Interviewer: Which surface of the target, a cupin-superfamily mannose-6-phosphate isomerase from Actinomycetota, does this nanobody cover?

Target sequence: MGQTPQAPSLLIRPSEVEPFDRGEGIVTLPMVGKWNSTQSSVTTGVTSFAPGTGIPLHSHNVDECVLVLEGEATVTIGEDEFDVDAGVNTWVPAGVPHRFVNRGDSLMRIFWIYGGLQVTRTITATGQTFEHLSAHDRQ

Starting nanobody: QVQLVESGGGLVQPGRSLRLSCAASGYTGSIALVAWYRQAPGKQRELVASITSDGGTHYADSVKGRFTISRDNGKNTVYLQMNSLKPEDTAVYYCNVVEFFYWGQGTQVTVSS

The predicted pose of the binder on its target:
Amino acid sequence: MGQTPQAPSLLIRPSEVEPFDRGEGIVTLPMVGKWNSTQSSVTTGVTSFAPGTGIPLHSHNVDECVLVLEGEATVTIGEDEFDVDAGVNTWVPAGVPHRFVNRGDSLMRIFWIYGGLQVTRTITATGQTFEHLSAHDRQ
Amino acid sequence: QVQLVESGGGLVQPGRSLRLSCAASGYTGSIALVAWYRQAPGKQRELVASITSDGGTHYADSVKGRFTISRDNGKNTVYLQMNSLKPEDTAVYYCNVVEFFYWGQGTQVTVSS
């Protein structure tokens, strides 16, 4: 009678992560995801935004939670827009268009969690869907 | 242990130039986004310039046209060339590297007649 072992834990140091340069002043540090876990129920990372940068309006196949770690941003969720700063949390359901834009004069950083390992990004303007952190996330 | 090392600060007369360096010692990975900040006594830290691995740059309005951020090919070193220095540029200059979630010790720049 075989045993199902406990899924291994992860400790991830940012200095050991290969950064994903998305181009145009936006860089992602992938933390937990399909690249280092087969058992996680989440995908996580940190994205840094240079001043004046933002990701196009998009949606995911899973829920997303975000914590603003530092700086200021304008957040679009569906039809609503909010000005936010460090400490603010967002929850965006699967399928809901959203974006963060750094309108401040300093770097802005967010920690994000997706509710699954198989994560997609659908660009609202084109309707095209790509795997999260694929070559299509580079600009 | 990985450390950020700023260097190149000093005392200079107005109108002169300095070149600051930011290097990650003990780190062999690539640096994707580096920002230079400065903090004058009694003031908040402010962003001066940033550079990405693809060469994209950003500058604060107060330094545009005078400062140039650049990176060394194949090395984990970023430079801030500071030309036409003014007394208002007097500050401790720090680099921040997004991969490290911490600040270097800083390097003092003093512009004084």
């Amino acid at each position: 009678m075989g045993q199902t072992p406990q899924a291994p834990s992860l400790l991830i140091r940012p200095s050991e992560v290969e950064p994903f340069d998305r181009g145009e002043g936006i860089v992602t540090l992938p933390m937990v995801g399909k690249w280092n876990s087969t058992q996680s129920s989440v995908t996580t990372g940190v994205t840094s935004f240079a001043p004046g940068t933002g990701i196009p309006l998009h949606s995911h196949n899973v829920d997303e939670c975000v914590l603003v770690l530092e700086g200021e941003a304008t957040v679009t969720i569906g039809e609503d827009e909010f000005d936010v700063d460090a400490g603010v949390n967002t929850w965006v359901p699967a399928g809901v268009p959203h974006r963060f834009v750094n309108r401040g004069d300093s770097l802005m950083r967010i920690f994000w969690i997706y509710g699954g390992l198989q994560v997609t990004r659908t660009i609202t303007a084109t309707g095209q869907t790509f795997e999260h952190l694929s070559a299509h996330d580079r600009q | 242990q990985v450390q950020l090392v700023e260097s190149g600060g000093g005392l200079v007369q107005p109108g002169r130039s300095l070149r600051l360096s930011c290097a990650a010692s003990g780190y062999t990975g690539s640096i994707a986004l580096v920002a230079w900040y400065r903090q004058a006594p009694g003031k908040q830290r402010e962003l001066v310039a940033s550079i990405t691995s693809d060469g994209g740059t950003h500058y604060a309005d107060s330094v545009k046209g005078r400062f140039t951020i650049s990176r060394d090919n194949g090395k984990n070193t970023v430079y801030l060339q500071m030309n036409s220095l003014k007394p208002e540029d007097t500050a401790v200059y720090y680099c921040n590297v997004v991969e490290f979630f911490y600040w270097g010790q800083g390097t003092q720049v003093t512009v004084s007649s």

Designer: It covers a patch of strands, including V27, L29 and R109, bordered by helical P14 and S15 and by loops carrying P19, P51 and L107. Numbering runs sequentially along each chain, with no antibody scheme. All structures and binding effects here are computed from modelled interfaces, not measured. Each trial is compared with the reference, the best design so far.

Interviewer: Explain briefly how the binder swap F101G changes binding.

Designer: It leaves predicted binding about as is, so the reference stays. In CDR3, F101 rests against the target's P14, L29 and V46, while glycine makes no lasting contact. Some contacts elsewhere go too, but the binder's T28 and G29 gain backbone hydrogen bonds to the target's S15, which may compensate.

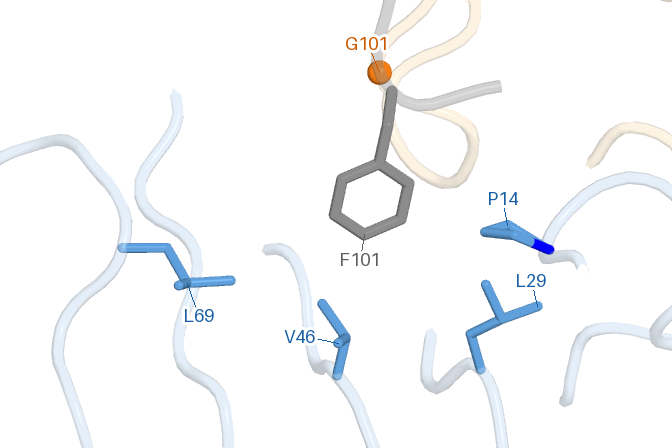
F101G near target P14, L29 and V46, with the old side chain gray, the new one orange and target residues blue. In every panel, a dashed line is a polar contact in that particular model; the description keeps to bonds found in a majority of the models.

Interviewer: If we make T52K, do we lose affinity?

Designer: Yes, predicted affinity falls sharply. T52 in CDR2 lies against the target's G25, and the lysine variant cannot be placed reliably. A long, charged side chain may not fit where compact threonine meets that loop.

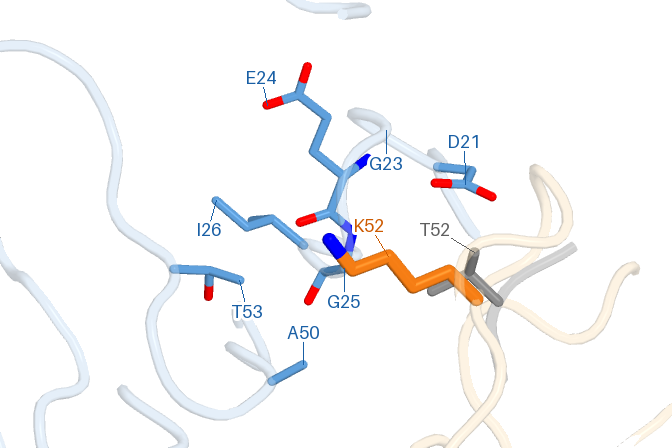
T52K laid onto the earlier design's pose, near target D21, E24 and G25.

Interviewer: Tell me whether A35E binds better or worse than the reference.

Designer: Far worse, by prediction. A35 in CDR1 touches the target's L107, and with glutamate no dependable binding arrangement emerges. Pressing a charge against leucine probably costs it water without supplying a polar partner.

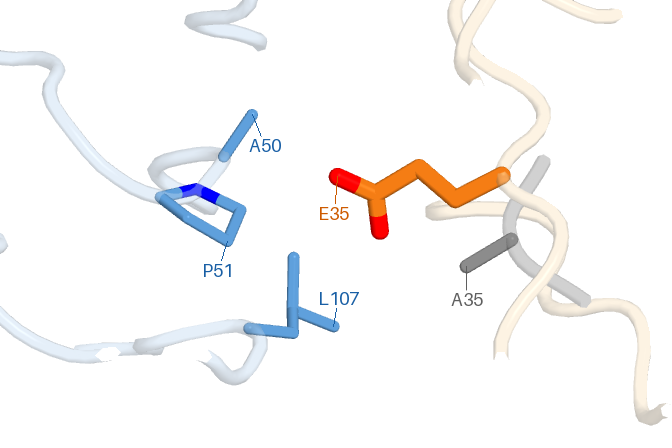
A35E beside target A50, P51 and L107.

Interviewer: Is binding lost with L33E and E99D together?

Designer: Yes, modelled binding declines steeply. L33 in CDR1 meets the target's V27, while E99 in CDR3 touches the target's P19 and shares a backbone hydrogen bond with its S15. The variant's position is uncertain. Charge beside valine is a plausible cause, but this trial cannot separate the swaps.

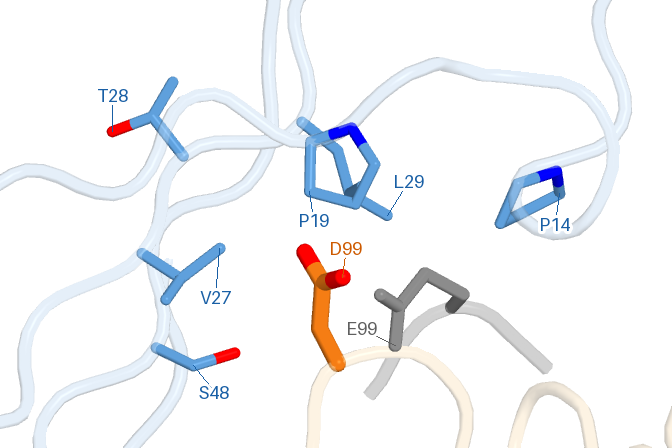
E99D near target P14, P19, V27 and L29.

Interviewer: In what direction, if any, would L33T alone move binding?

Designer: A long way downward, the prediction says. Where leucine sits against the target's V27, threonine gives no trustworthy complex. Threonine is uncharged, so charge is not needed to cause trouble here. The position seems to depend on leucine's nonpolar reach.

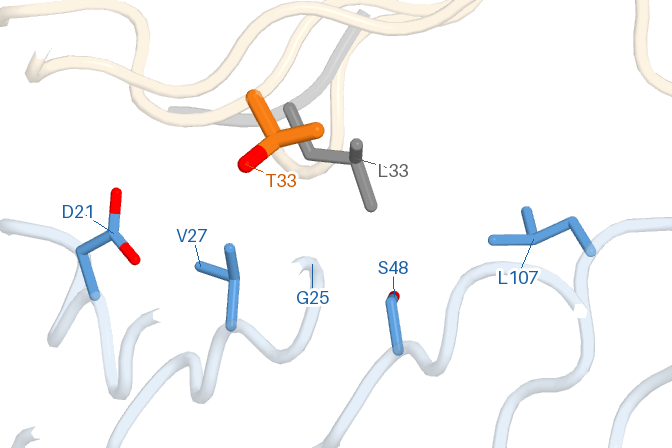
L33T with target G25, V27 and L107.

Interviewer: How does S50G change binding?

Designer: It erodes predicted binding. S50 in CDR2 only grazes the target's A50, yet the glycine variant has no reliable placement. So faint a contact explains little, though glycine may loosen the backbone or leave a gap.

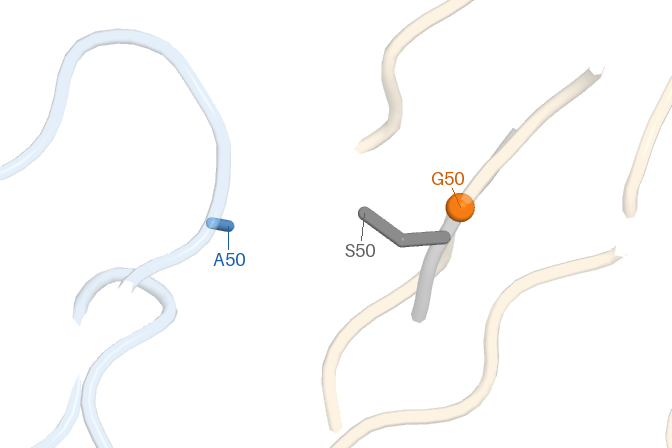
S50G next to target A50.

Interviewer: If we pair L33F with E99D, do we lose affinity?

Designer: Yes, computed affinity falls. F33 reaches beyond the target's V27 to A50 and L107, but D99 loses the backbone bond to S15 and merely skims the surface. The binder's A32 and A35 also lose touch with target V27 and L107, respectively. Alongside E99D, phenylalanine fares less badly than glutamate, suggesting a nonpolar preference at 33, though either swap could cause this decline.

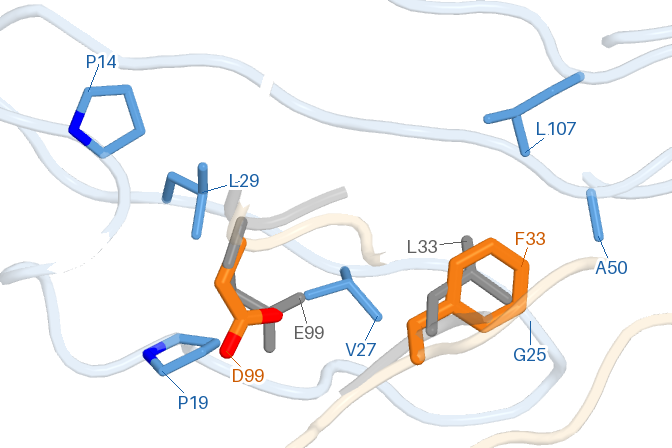
L33F and E99D among target P19, V27, A50 and L107.

Interviewer: Does H58M leave binding better or worse than the reference?

Designer: Worse, as modelled. Both side chains at this CDR2 position touch the target's P51, but hydrogen bonds vanish elsewhere, from binder Y37 to target S106 and from binder E99 to target S15. A flat ring may seat against proline better than a flexible chain does.

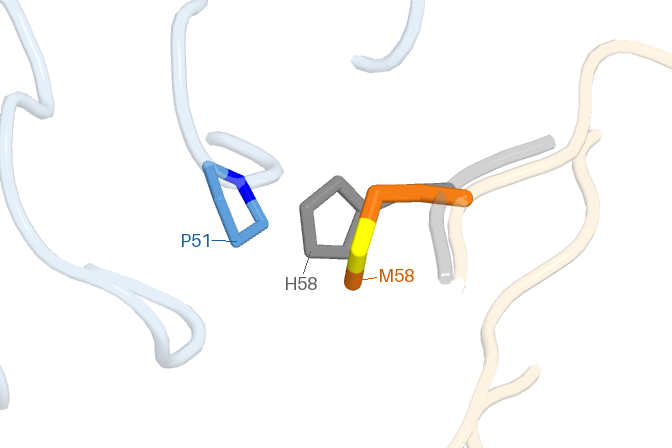
H58M beside target P51.

Interviewer: Is binding lost with F100V?

Designer: No, it's predicted to be roughly preserved. F100 in CDR3 leans on the target's S15, whereas valine just brushes its R109. The binder's V2 picks up S15 and its E99 reaches target L29, perhaps offsetting contacts lost by binder A35, Y37 and the E99 backbone.

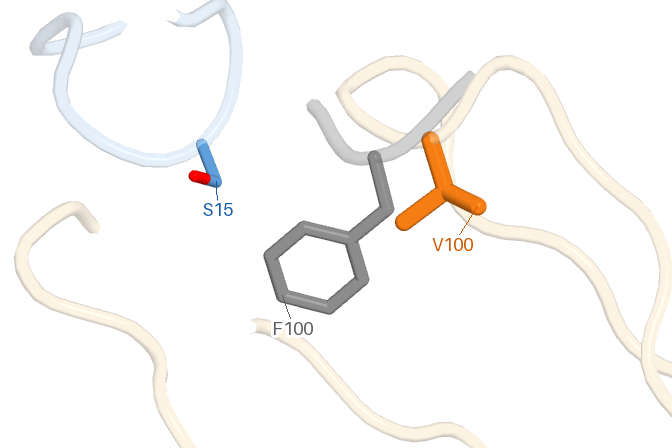
F100V near target S15.

Interviewer: Which way, if any, would S30I move binding?

Designer: Expected binding stays put, and the starting design remains the reference. S30 in CDR1 hardly reaches the target's E18 and P19, and isoleucine finds no steady partner. Its added nonpolar surface apparently has nothing to cover.

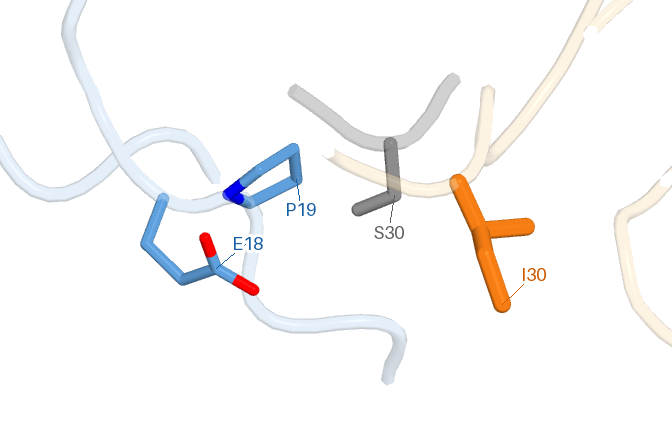
S30I near target E18 and P19.

Interviewer: Explain briefly what I31L does to binding.

Designer: It boosts predicted binding greatly, and this becomes the reference. Neither residue at this CDR1 position keeps contact with the target, so the contacts don't explain the gain. Leucine's different branching might help the loop settle, but that is conjecture.

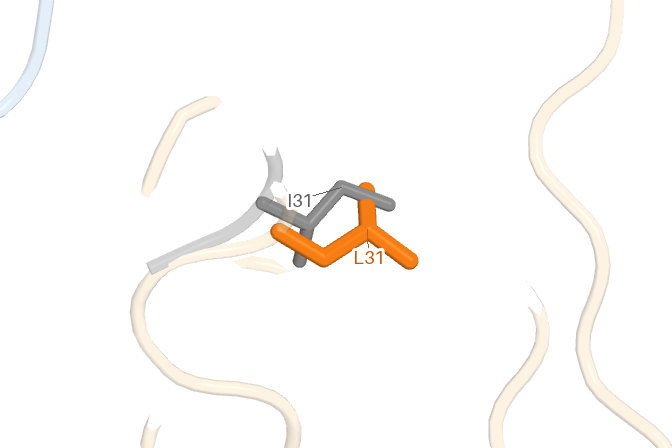
I31L, with no target residue close enough to be drawn.

Interviewer: If we add E99R and F101I, do we lose affinity?

Designer: Yes, expected affinity drops heavily. In the reference, E99 engages the target's S15 and P19, and F101 covers its P14, L29, V46 and R109. The variant has no convincing bound position. Reversing a charge and removing a ring could both matter, though the tolerance of F101G cautions against blaming the lost ring alone.

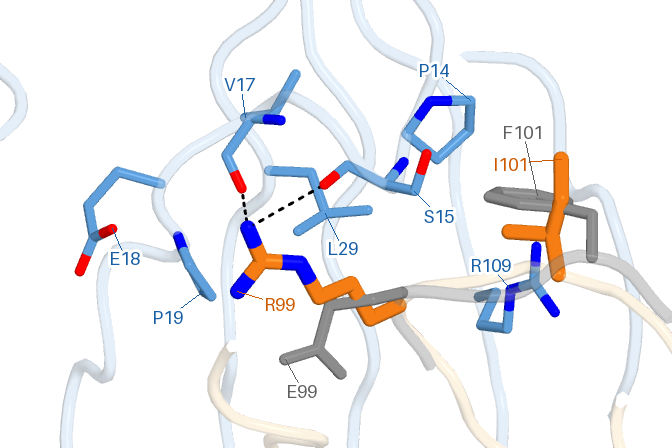
E99R and F101I near target P14, S15, P19, L29 and R109.

Interviewer: Tell me whether D54K with F101Y binds better or worse than the reference.

Designer: Worse, in the prediction. D54 in CDR2 sits near the target's similarly charged D21. Lysine contacts D21 but approaches the target's R138, possibly trading one repulsion for another. Y101 keeps only P14 of phenylalanine's target partners, and binder A35 leaves target L107. Neither swap can be singled out.

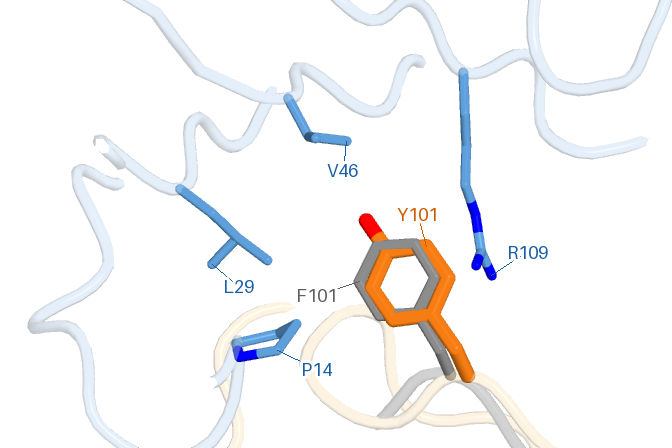
F101Y with target P14, L29, V46 and R109.

Interviewer: Is binding lost with A32L plus S50M?

Designer: No, modelled binding is gained, and both join I31L in the reference. In CDR1, L32 keeps alanine's contacts with target P19 and V27 and adds D21. M50 spreads across target A50, P51 and L107, where serine scarcely reaches A50. Nearby contacts shift: binder V98 gains target L107, for instance, while binder A35 and Y37 lose it. Larger nonpolar side chains probably fill spare room, but the credit belongs to the pair.

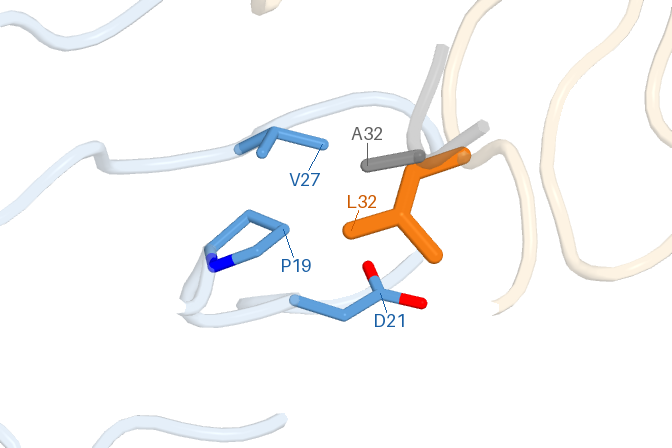
A32L beside target P19, D21 and V27.

Interviewer: In what direction, if any, would H58Y move binding?

Designer: In no clear direction, by prediction, so histidine stays. In this reference H58 touches the target's P51 and D105 and hydrogen-bonds to the D105 backbone. Tyrosine retains only P51. Given methionine's earlier decline, a ring against that proline may matter more than the bond.

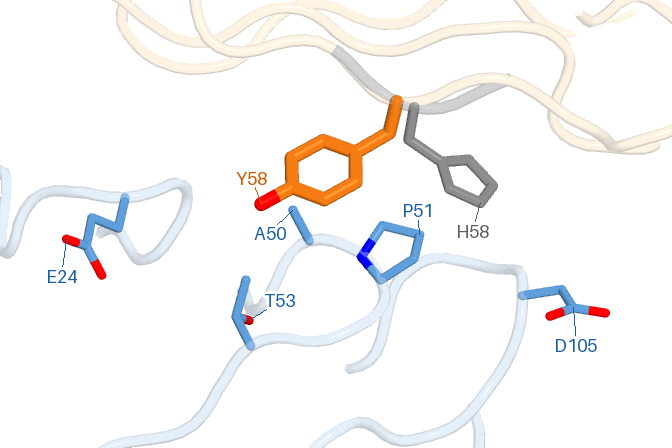
H58Y near target A50, P51 and D105.

Interviewer: How do V98W and F100Y together change binding?

Designer: They erode computed binding severely. In CDR3, W98 keeps valine's contact with target L107 and its backbone bond to R109, adding A50. Y100 keeps phenylalanine's current partners, target P14, S15 and P19, and adds a hydrogen bond to the V17 backbone. These contacts don't explain the loss, though the extra bulk may strain the loop.

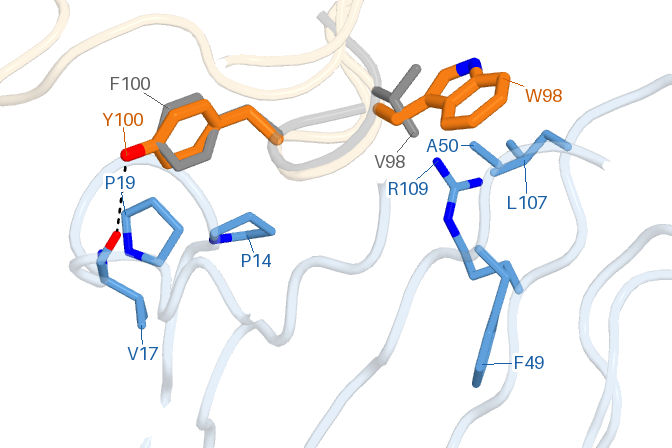
V98W and F100Y among target P14, V17, P19, A50, L107 and R109.

Interviewer: If we make Y102H, do we lose affinity?

Designer: No, predicted affinity is about the same, and the reference is unchanged. Y102 in CDR3 lies against the target's S15 and hydrogen-bonds to it, while histidine holds no steady contact. That suggests the tyrosine's bond is dispensable.

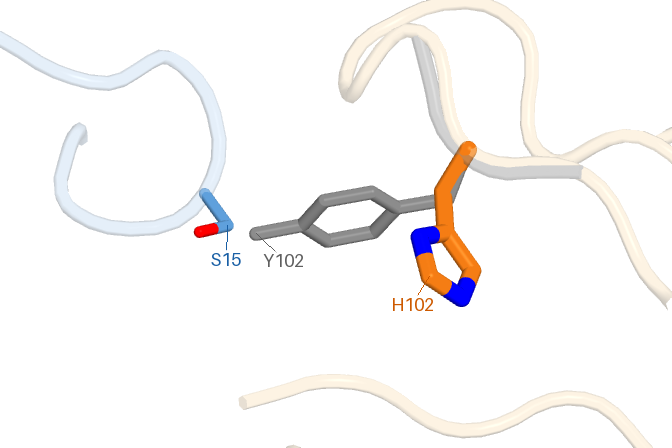
Y102H near target S15.

Interviewer: Does Y102W leave binding better or worse than the reference?

Designer: Better, as predicted, and the swap is kept. Tryptophan gives up the hydrogen bond but still rests on the target's S15, while binder L33 loses target V27. The broader ring may cover this helical edge better, although the contacts alone don't establish why.

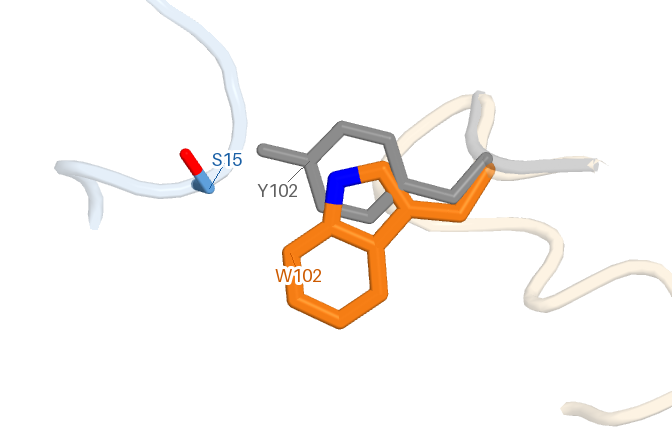
Y102W beside target S15.

Interviewer: Which design is best overall?

Designer: The one carrying I31L, A32L, S50M and Y102W. It is predicted to bind far better than the start, and its interface is modelled with confidence.

Final sequence: QVQLVESGGGLVQPGRSLRLSCAASGYTGSLLLVAWYRQAPGKQRELVAMITSDGGTHYADSVKGRFTISRDNGKNTVYLQMNSLKPEDTAVYYCNVVEFFWWGQGTQVTVSS

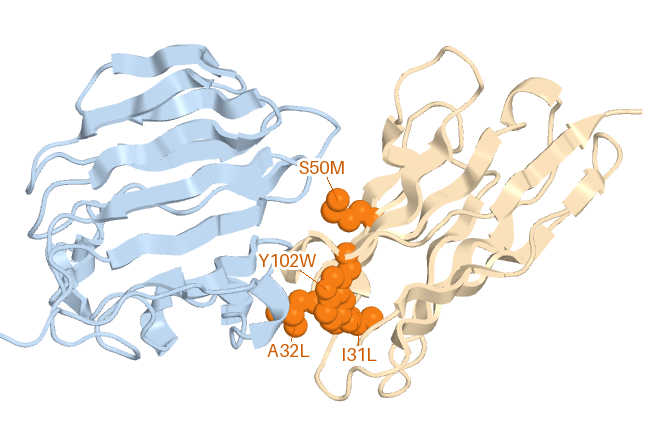
The whole final complex, with the target pale blue, the binder pale orange and side chains that differ from the start as orange spheres.

Interviewer: What does this target want from a binder?

Designer: The predictions favor well-fitted nonpolar side chains across the patch. Binder L32 covers target P19, D21 and V27, and binder M50 covers target A50, P51 and L107, choices supported as a pair. Leucine is also favored at 33, which ends up against target G25, and at 31, despite having no steady contact.

In CDR2, they favor compact threonine at 52 beside target G25 and a ring at 58 against target P51. Binder S53 hydrogen-bonds to target D21, though no trial tests it. In CDR3, V98 meets target L107 and R109, E99 lies on target P19 and V27, and F100, F101 and W102 gather around target P14 and S15. Tryptophan is the preferred residue tried at 102, while either phenylalanine can go at little predicted cost in the starting design.

The predictions argue against glutamate at 35, lysine at 52, polar residues at 33, glycine at 50 and methionine at 58. They also disfavor enlarging 98 and 100 together, combining D54K with F101Y, and every tested pair that replaces E99. Fit appears to matter more on this surface than simply adding contacts or hydrogen bonds.